The target is transcription elongation factor GreA from Eubacteriales.

Target sequence: MTKEEYDRIVEELRDYKETKTKENSRKILEARQQGDLSENAEYSAAKEEQKAIQAKVAELELLVNNAEIISAEELDKGGVNMGSTVVLHDIEEDEDITYMIVGSMSTDSLRGLISIESPLGKAIMHKKKGQVVEVEAPIGTIKYKIKDVHKTTEEEKANGVM

Starting minibinder sequence: SEEERKRRYLRRYLRRVLRALRRQAIAFQMEMVGLVRQLRESKDPRERERLREVIEGAIDRFKDYLERIGELVAAELRRFG

All structures and binding effects here are model predictions, not experimental findings.

## Candidate 1: Gly81Gln

Carrying Gly81Gln, the binder is predicted to bind about as well as the starting design. Neither glycine nor glutamine makes steady target contact from this terminal loop position. Elsewhere, binder Arg19 loses its salt bridge to target Glu93, at no evident cost. The edit is not kept.

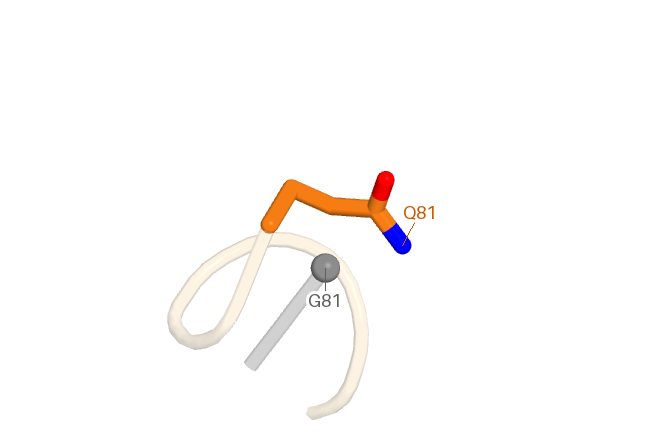
Gly81Gln, with the old residue gray and the new one orange; target residues, blue in close-ups, are too distant to appear. Only one of the repeated predictions is pictured each time, with dashes for its possible hydrogen bonds; the discussion ignores those that don't recur across predictions.

## Candidate 2: Arg19Lys

In a word, the prediction for Arg19Lys is neutral. Arginine, on the binder's first helix, forms salt bridges with target Glu93 and Glu95 and a hydrogen bond to the Glu93 backbone. Lysine retains only the hydrogen bond, suggesting that these bridges add little. Binder Glu31 also loses its bond to the backbone of target Ser109. Arginine stays.

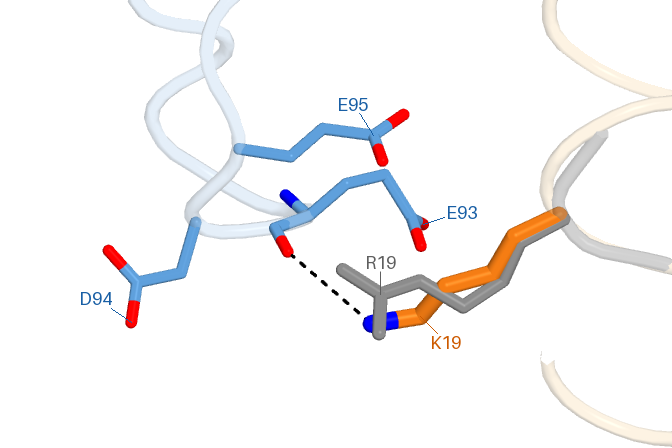
Arg19Lys beside target Glu93, Asp94 and Glu95.

## Candidate 3: Arg19Asn + Arg37Gln + Arg61Tyr

The predicted binding change for Arg19Asn + Arg37Gln + Arg61Tyr is a large decrease. The original arginines all meet acidic target residues: Glu93 and Glu95, the backbone of Glu117, and Asp108, respectively. Losing so much complementary charge may be the cause, but the candidate cannot be placed reliably on the target, and it is dropped.

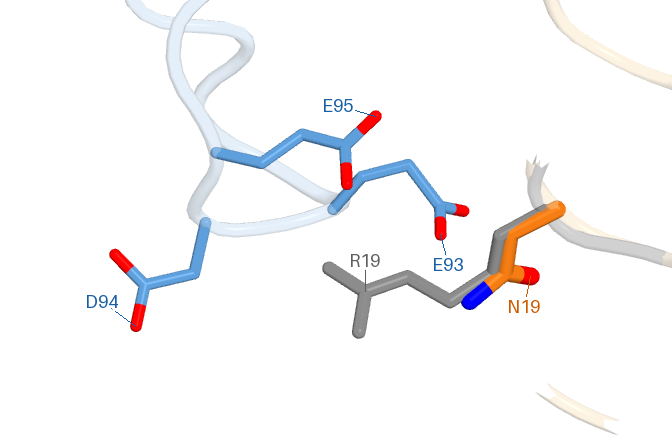
Arg19Asn, laid onto the earlier pose, near target Glu93, Asp94 and Glu95.

## Candidate 4: Arg50Val

With Arg50Val, the binder is essentially unchanged in predicted binding. Arginine, on the second helix, rests against target Met105; valine preserves that contact and also meets target Ala58. Nonpolar contact seems sufficient here, with no need for a charge. The starting design remains the best design so far.

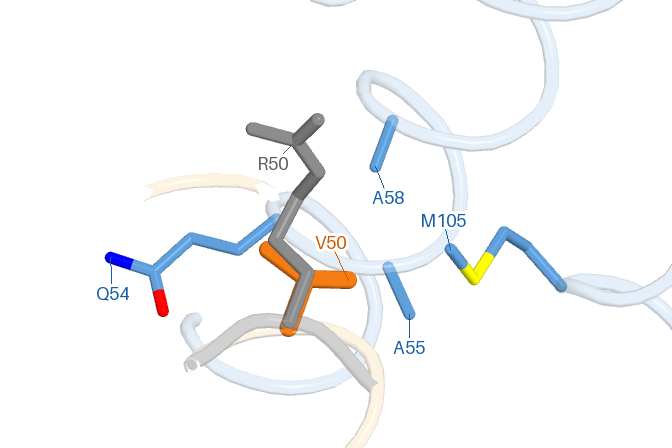
Arg50Val near target Ala58 and Met105, with the old binder laid onto the new pose.

## Candidate 5: Met30Phe + Glu31Leu + Tyr65Leu

Summed up briefly, Met30Phe + Glu31Leu + Tyr65Leu is predicted to be far worse. Binder Met30 nestles among target Pro119, Leu120, Val135 and Ala137, binder Glu31 hydrogen-bonds to target Thr107 and Ser109, and binder Tyr65 leans on target Leu110. A rigid ring may fit poorly where flexible methionine sits, but no dependable pose emerges and no single edit can be blamed. None is kept.

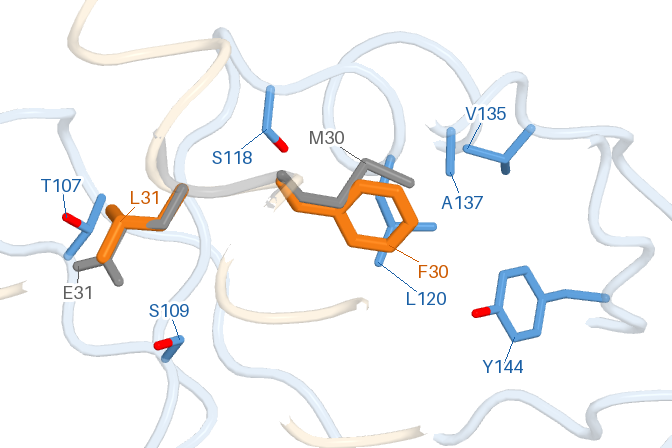
Met30Phe + Glu31Leu on the earlier pose, with target Thr107, Ser109, Leu120 and Val135.

## Candidate 6: Arg19Tyr + Phe28Tyr + Arg61His

For Arg19Tyr + Phe28Tyr + Arg61His, the computed change in binding is a decrease. Binder Phe28 only grazes target Ser109, whereas the arginines form salt bridges with target Glu93, Glu95 and Asp108. Tyrosine and a mostly neutral histidine probably cannot replace that pairing, though the new contacts are uncertain. The edits are discarded.

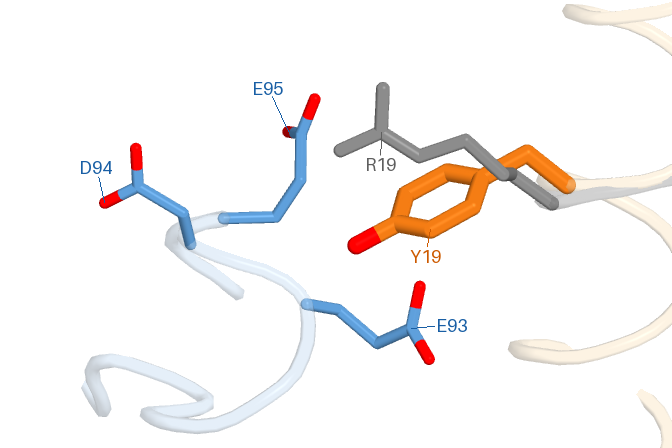
Arg19Tyr alongside target Glu93, Asp94 and Glu95.

## Candidate 7: Glu31Tyr

Carrying Glu31Tyr, the binder is severely impaired in predicted binding relative to the best design so far. Glutamate, on the first helix, lies against target Thr107 and Ser109 and hydrogen-bonds to both. The tyrosine version finds no convincing placement, plausibly because the ring is too bulky for this spot. It is not adopted.

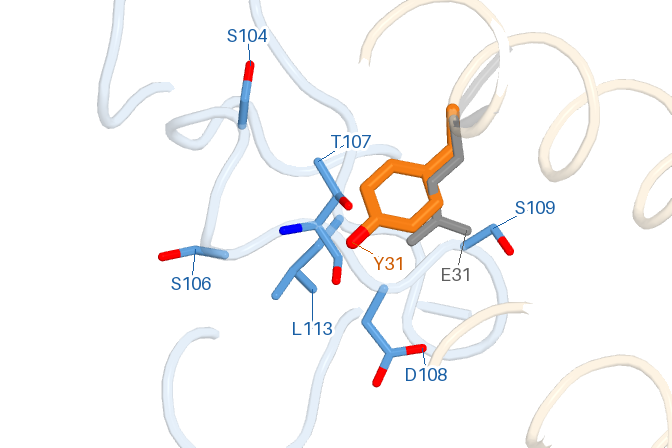
Glu31Tyr, overlaid on the earlier pose, near target Thr107, Asp108 and Ser109.

## Candidate 8: Gly34Asn + Arg37Met + Arg61Met

The short verdict on Gly34Asn + Arg37Met + Arg61Met is much weaker predicted binding. Binder Gly34 brushes target Glu117, so an added side chain may crowd the interface. Methionine side chains can reproduce neither arginine's hydrogen bond to the target Glu117 backbone nor its salt bridge to target Asp108. Without a trustworthy pose, these explanations remain tentative. The candidate is set aside.

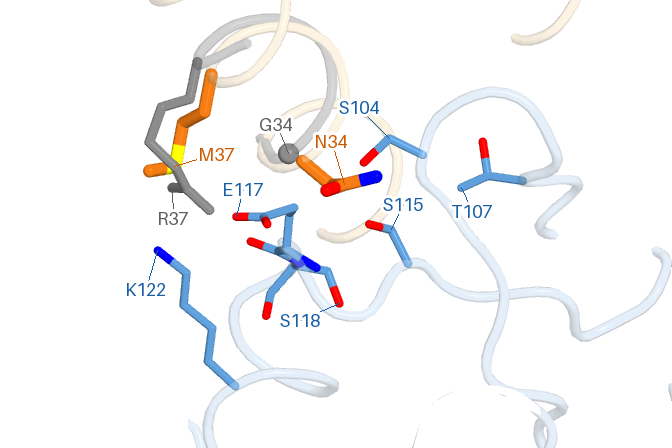
Gly34Asn + Arg37Met on the earlier pose, near target Glu117, Ser118 and Lys122.

## Candidate 9: Ala27Leu

The predicted binding change for Ala27Leu is essentially none. Alanine, on the first helix, touches target Ser109, while leucine reaches target Tyr99 instead. Binder Glu31, Val33 and Leu35 lose their packing against target Ser109, Pro138 and Ser104, respectively, which may cancel any benefit of the larger side chain. Alanine stays.

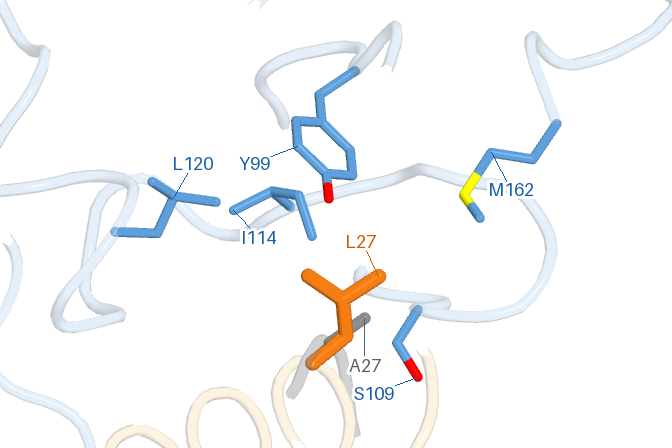
Ala27Leu among target Tyr99, Ser109, Ile114, Leu120 and Met162.

## Candidate 10: Arg23Lys + Ala27Asn + Arg61His

With Arg23Lys + Ala27Asn + Arg61His, the binder is expected to bind more weakly than the best design so far. Binder Arg23 pairs with target Glu95 and lies along target Ile97 and Met162. Lysine preserves the charge with less reach, asparagine brings polar bulk near target Ser109, and histidine probably forfeits the bridge to target Asp108. The pose is too uncertain to check these possibilities, and the starting design stands.

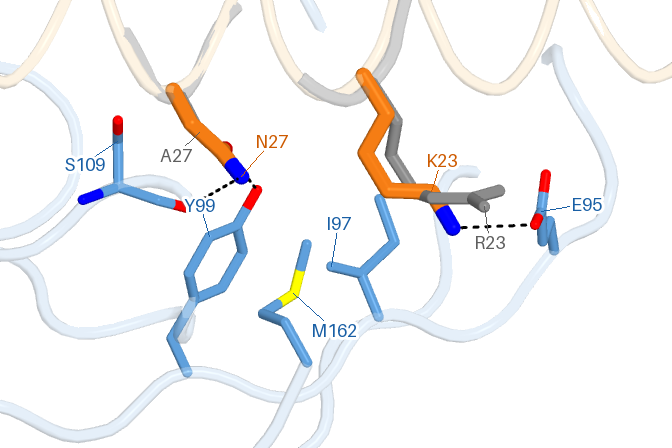
Arg23Lys + Ala27Asn with target Glu95, Ile97, Ser109 and Met162.

## Candidate 11: Glu31Val

Put simply, the prediction for Glu31Val is far better. Valine gives up glutamate's hydrogen bonds to target Thr107 and Ser109 but still sits against both residues. Binder Ala27 gains contact with target Met162, and binder Gln29 gains a hydrogen bond to the backbone of target Ile139.

Burying a charged group means stripping away its water, a cost that hydrogen bonds do not always repay. Compact valine probably avoids that cost without tyrosine's bulk. This candidate becomes the best design so far.

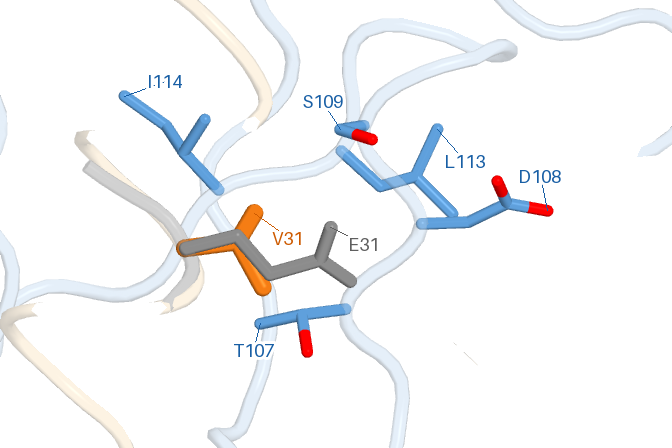
Glu31Val beside target Thr107, Ser109 and Ile114.

## Candidate 12: Arg23Trp + Val33Tyr + Val54Tyr

For Arg23Trp + Val33Tyr + Val54Tyr, computed binding shows a steep decrease. Tryptophan cannot maintain arginine's salt bridge with target Glu95. Binder Val33 fits against target Pro119 and Pro138, and binder Val54 against target Met105, so large rings could overfill either site. No reliable arrangement is available to confirm this, and the edits are dropped.

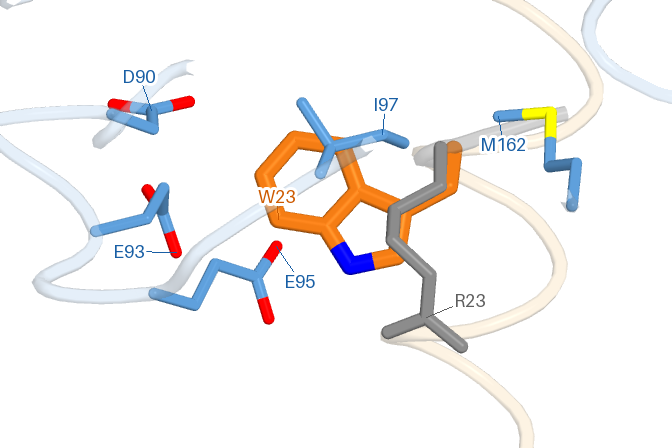
Arg23Trp, superimposed on the earlier pose, near target Glu95, Ile97 and Met162.

## Candidate 13: Arg61His

Carrying Arg61His, the binder is greatly impaired in modelled binding. Arginine reaches from the second helix to form a salt bridge with target Asp108; histidine merely skims target Leu110. Binder Val54 also loses contact with target Met105, although binder Met30 picks up target Ile114. This lone edit suggests that the bridge matters, and its loss may contribute to the earlier declines involving binder position 61. Arginine stays.

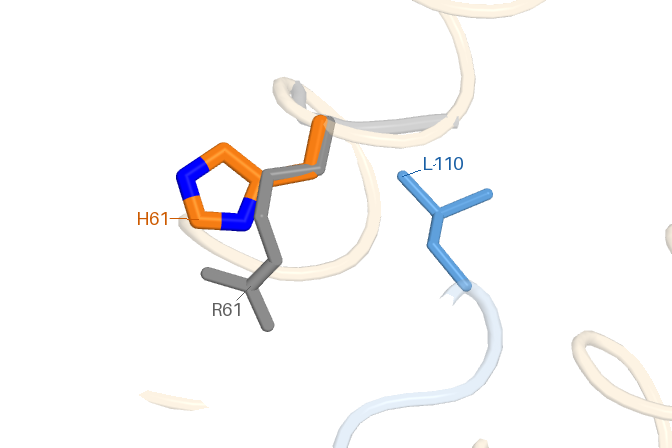
Arg61His near target Leu110, with the old binder laid onto the new pose.

## Candidate 14: Val31Gln

In brief, Val31Gln is predicted to be far worse. Glutamine restores hydrogen bonds to target Thr107 and Ser109 but lacks valine's packing against the latter. Binder Ala27 loses target Met162, while binder Met30 gains target Ala137. Since glutamine is neutral, length or polarity, rather than charge alone, seems to be the difficulty here. Valine is retained.

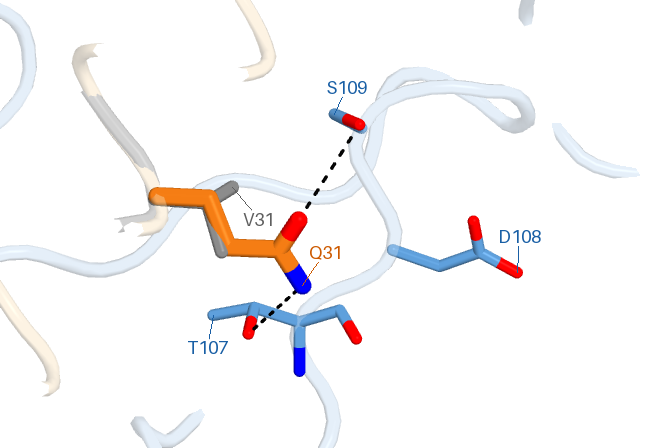
Val31Gln by target Thr107, Asp108 and Ser109, with the old binder overlaid on the new pose.

## Candidate 15: Phe28Val + Leu35Val + Val54Ala

The expected binding change for Phe28Val + Leu35Val + Val54Ala is a large decrease. Each edit shrinks a nonpolar side chain: phenylalanine lightly touches target Ser109, leucine meets target Ser104, and valine meets target Met105. Smaller replacements may leave gaps or loosen the binder's own fold, but their placement is unresolved. None is carried forward.

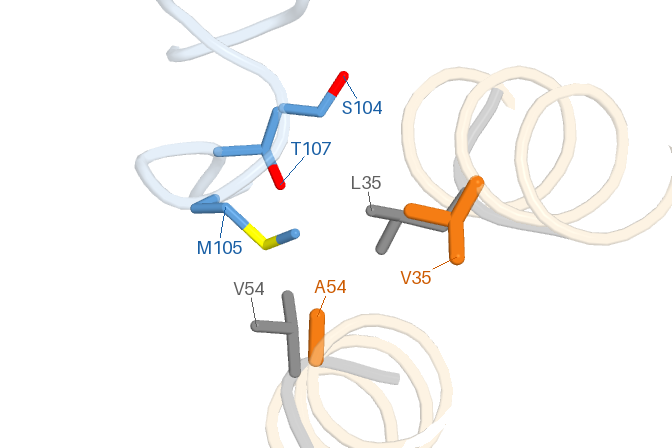
Leu35Val + Val54Ala on the earlier pose, near target Ser104, Met105 and Thr107.

## Candidate 16: Gln24His + Ala58Glu + Leu72Arg

One word sums up the prediction for Gln24His + Ala58Glu + Leu72Arg: better. On the first helix, histidine keeps glutamine's contact with target Leu110 and adds target Met162. On the second, binder Ala58 has no steady target contact, whereas glutamate hydrogen-bonds to the backbones of target Asp108 and Ser109 and to that serine's side chain. Binder position 72 has no lasting target contact before or after.

Binder Met30 and Arg61 also gain packing against target Ala137 and Asp108, respectively. The additions may outweigh repulsion between the new glutamate and target Asp108, though no edit can be credited separately. All three join Glu31Val in the best design so far.

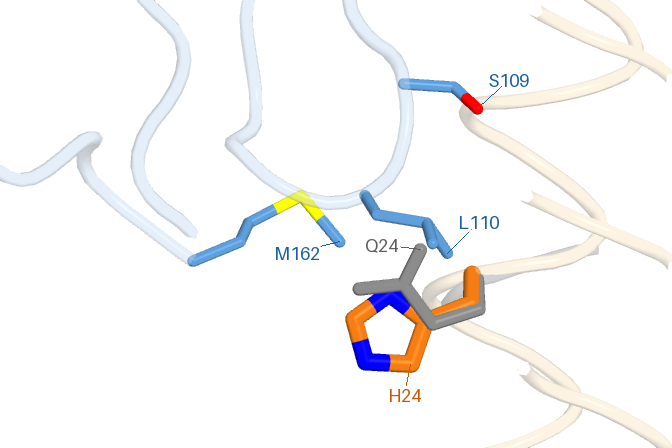
Gln24His with target Ser109, Leu110 and Met162.

## Candidate 17: Ile26Met + Gly34Lys + Gln38Ser

For Ile26Met + Gly34Lys + Gln38Ser, predicted binding falls sharply. Binder Ile26 rests on target Ile142, binder Gly34 lightly contacts target Glu117 and Ser118, and binder Gln38 hydrogen-bonds to target Ser104. Lysine may lack room and serine may lack reach, but the complex is too poorly defined to tell. The edits are not kept.

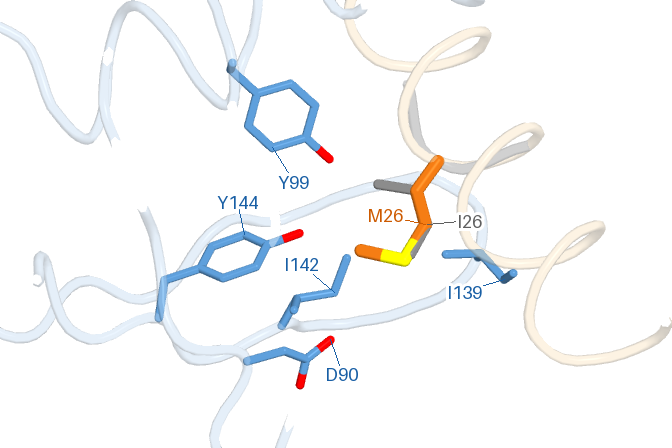
Ile26Met, laid onto the earlier pose, near target Tyr99, Ile139, Ile142 and Tyr144.

## The final design

The best design overall is candidate 16, which carries Gln24His + Glu31Val + Ala58Glu + Leu72Arg and is predicted to bind far better than the start.

Final sequence: SEEERKRRYLRRYLRRVLRALRRHAIAFQMVMVGLVRQLRESKDPRERERLREVIEGEIDRFKDYLERIGERVAAELRRFG

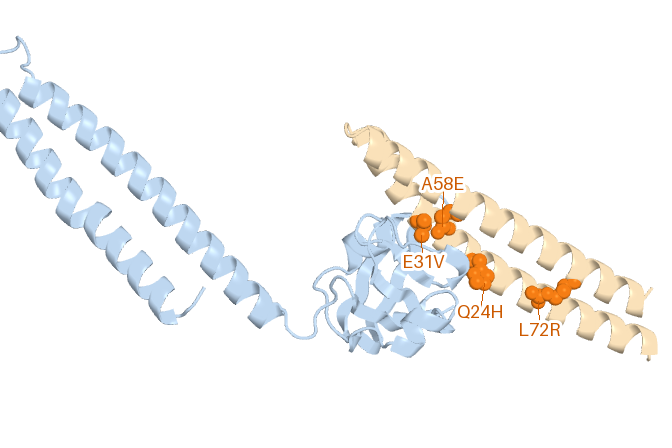
The final complex, with the target pale blue, the binder pale orange and side chains that differ from the start as orange spheres.

## What the predictions favor

On the binder's first helix, the predictions favor a compact nonpolar residue at position 31, where valine meets target Thr107, Ser109 and Ile114. The favored design also keeps nonpolar Ile26, Met30 and Val33 against the target surface that includes Pro119, Leu120, Pro138 and Ile142. Binder Arg19, Arg22 and Arg23 face the acidic patch of target Asp90, Glu93 and Glu95, while binder Arg37 and Gln38 supply polar contacts to target Glu117 and Ser104. Support for most of these comes only from modelled contacts and combined edits.

On the second helix, the predictions favor a long, positive side chain at position 61, opposite target Asp108, and nonpolar contact with target Met105 from binder positions 50, 51 and 54. Binder Glu58, accepting hydrogen bonds from target Asp108 and Ser109, is favored as part of a set with binder His24 and Arg72.

The single edits tried at binder positions 19, 27, 50 and 81 make little predicted difference. The clearest things to avoid are a long polar or aromatic residue at binder position 31 and the loss of Arg61. With less certainty, the predictions also argue against adding a side chain at binder Gly34, introducing several large rings together, or trimming several nonpolar side chains at once.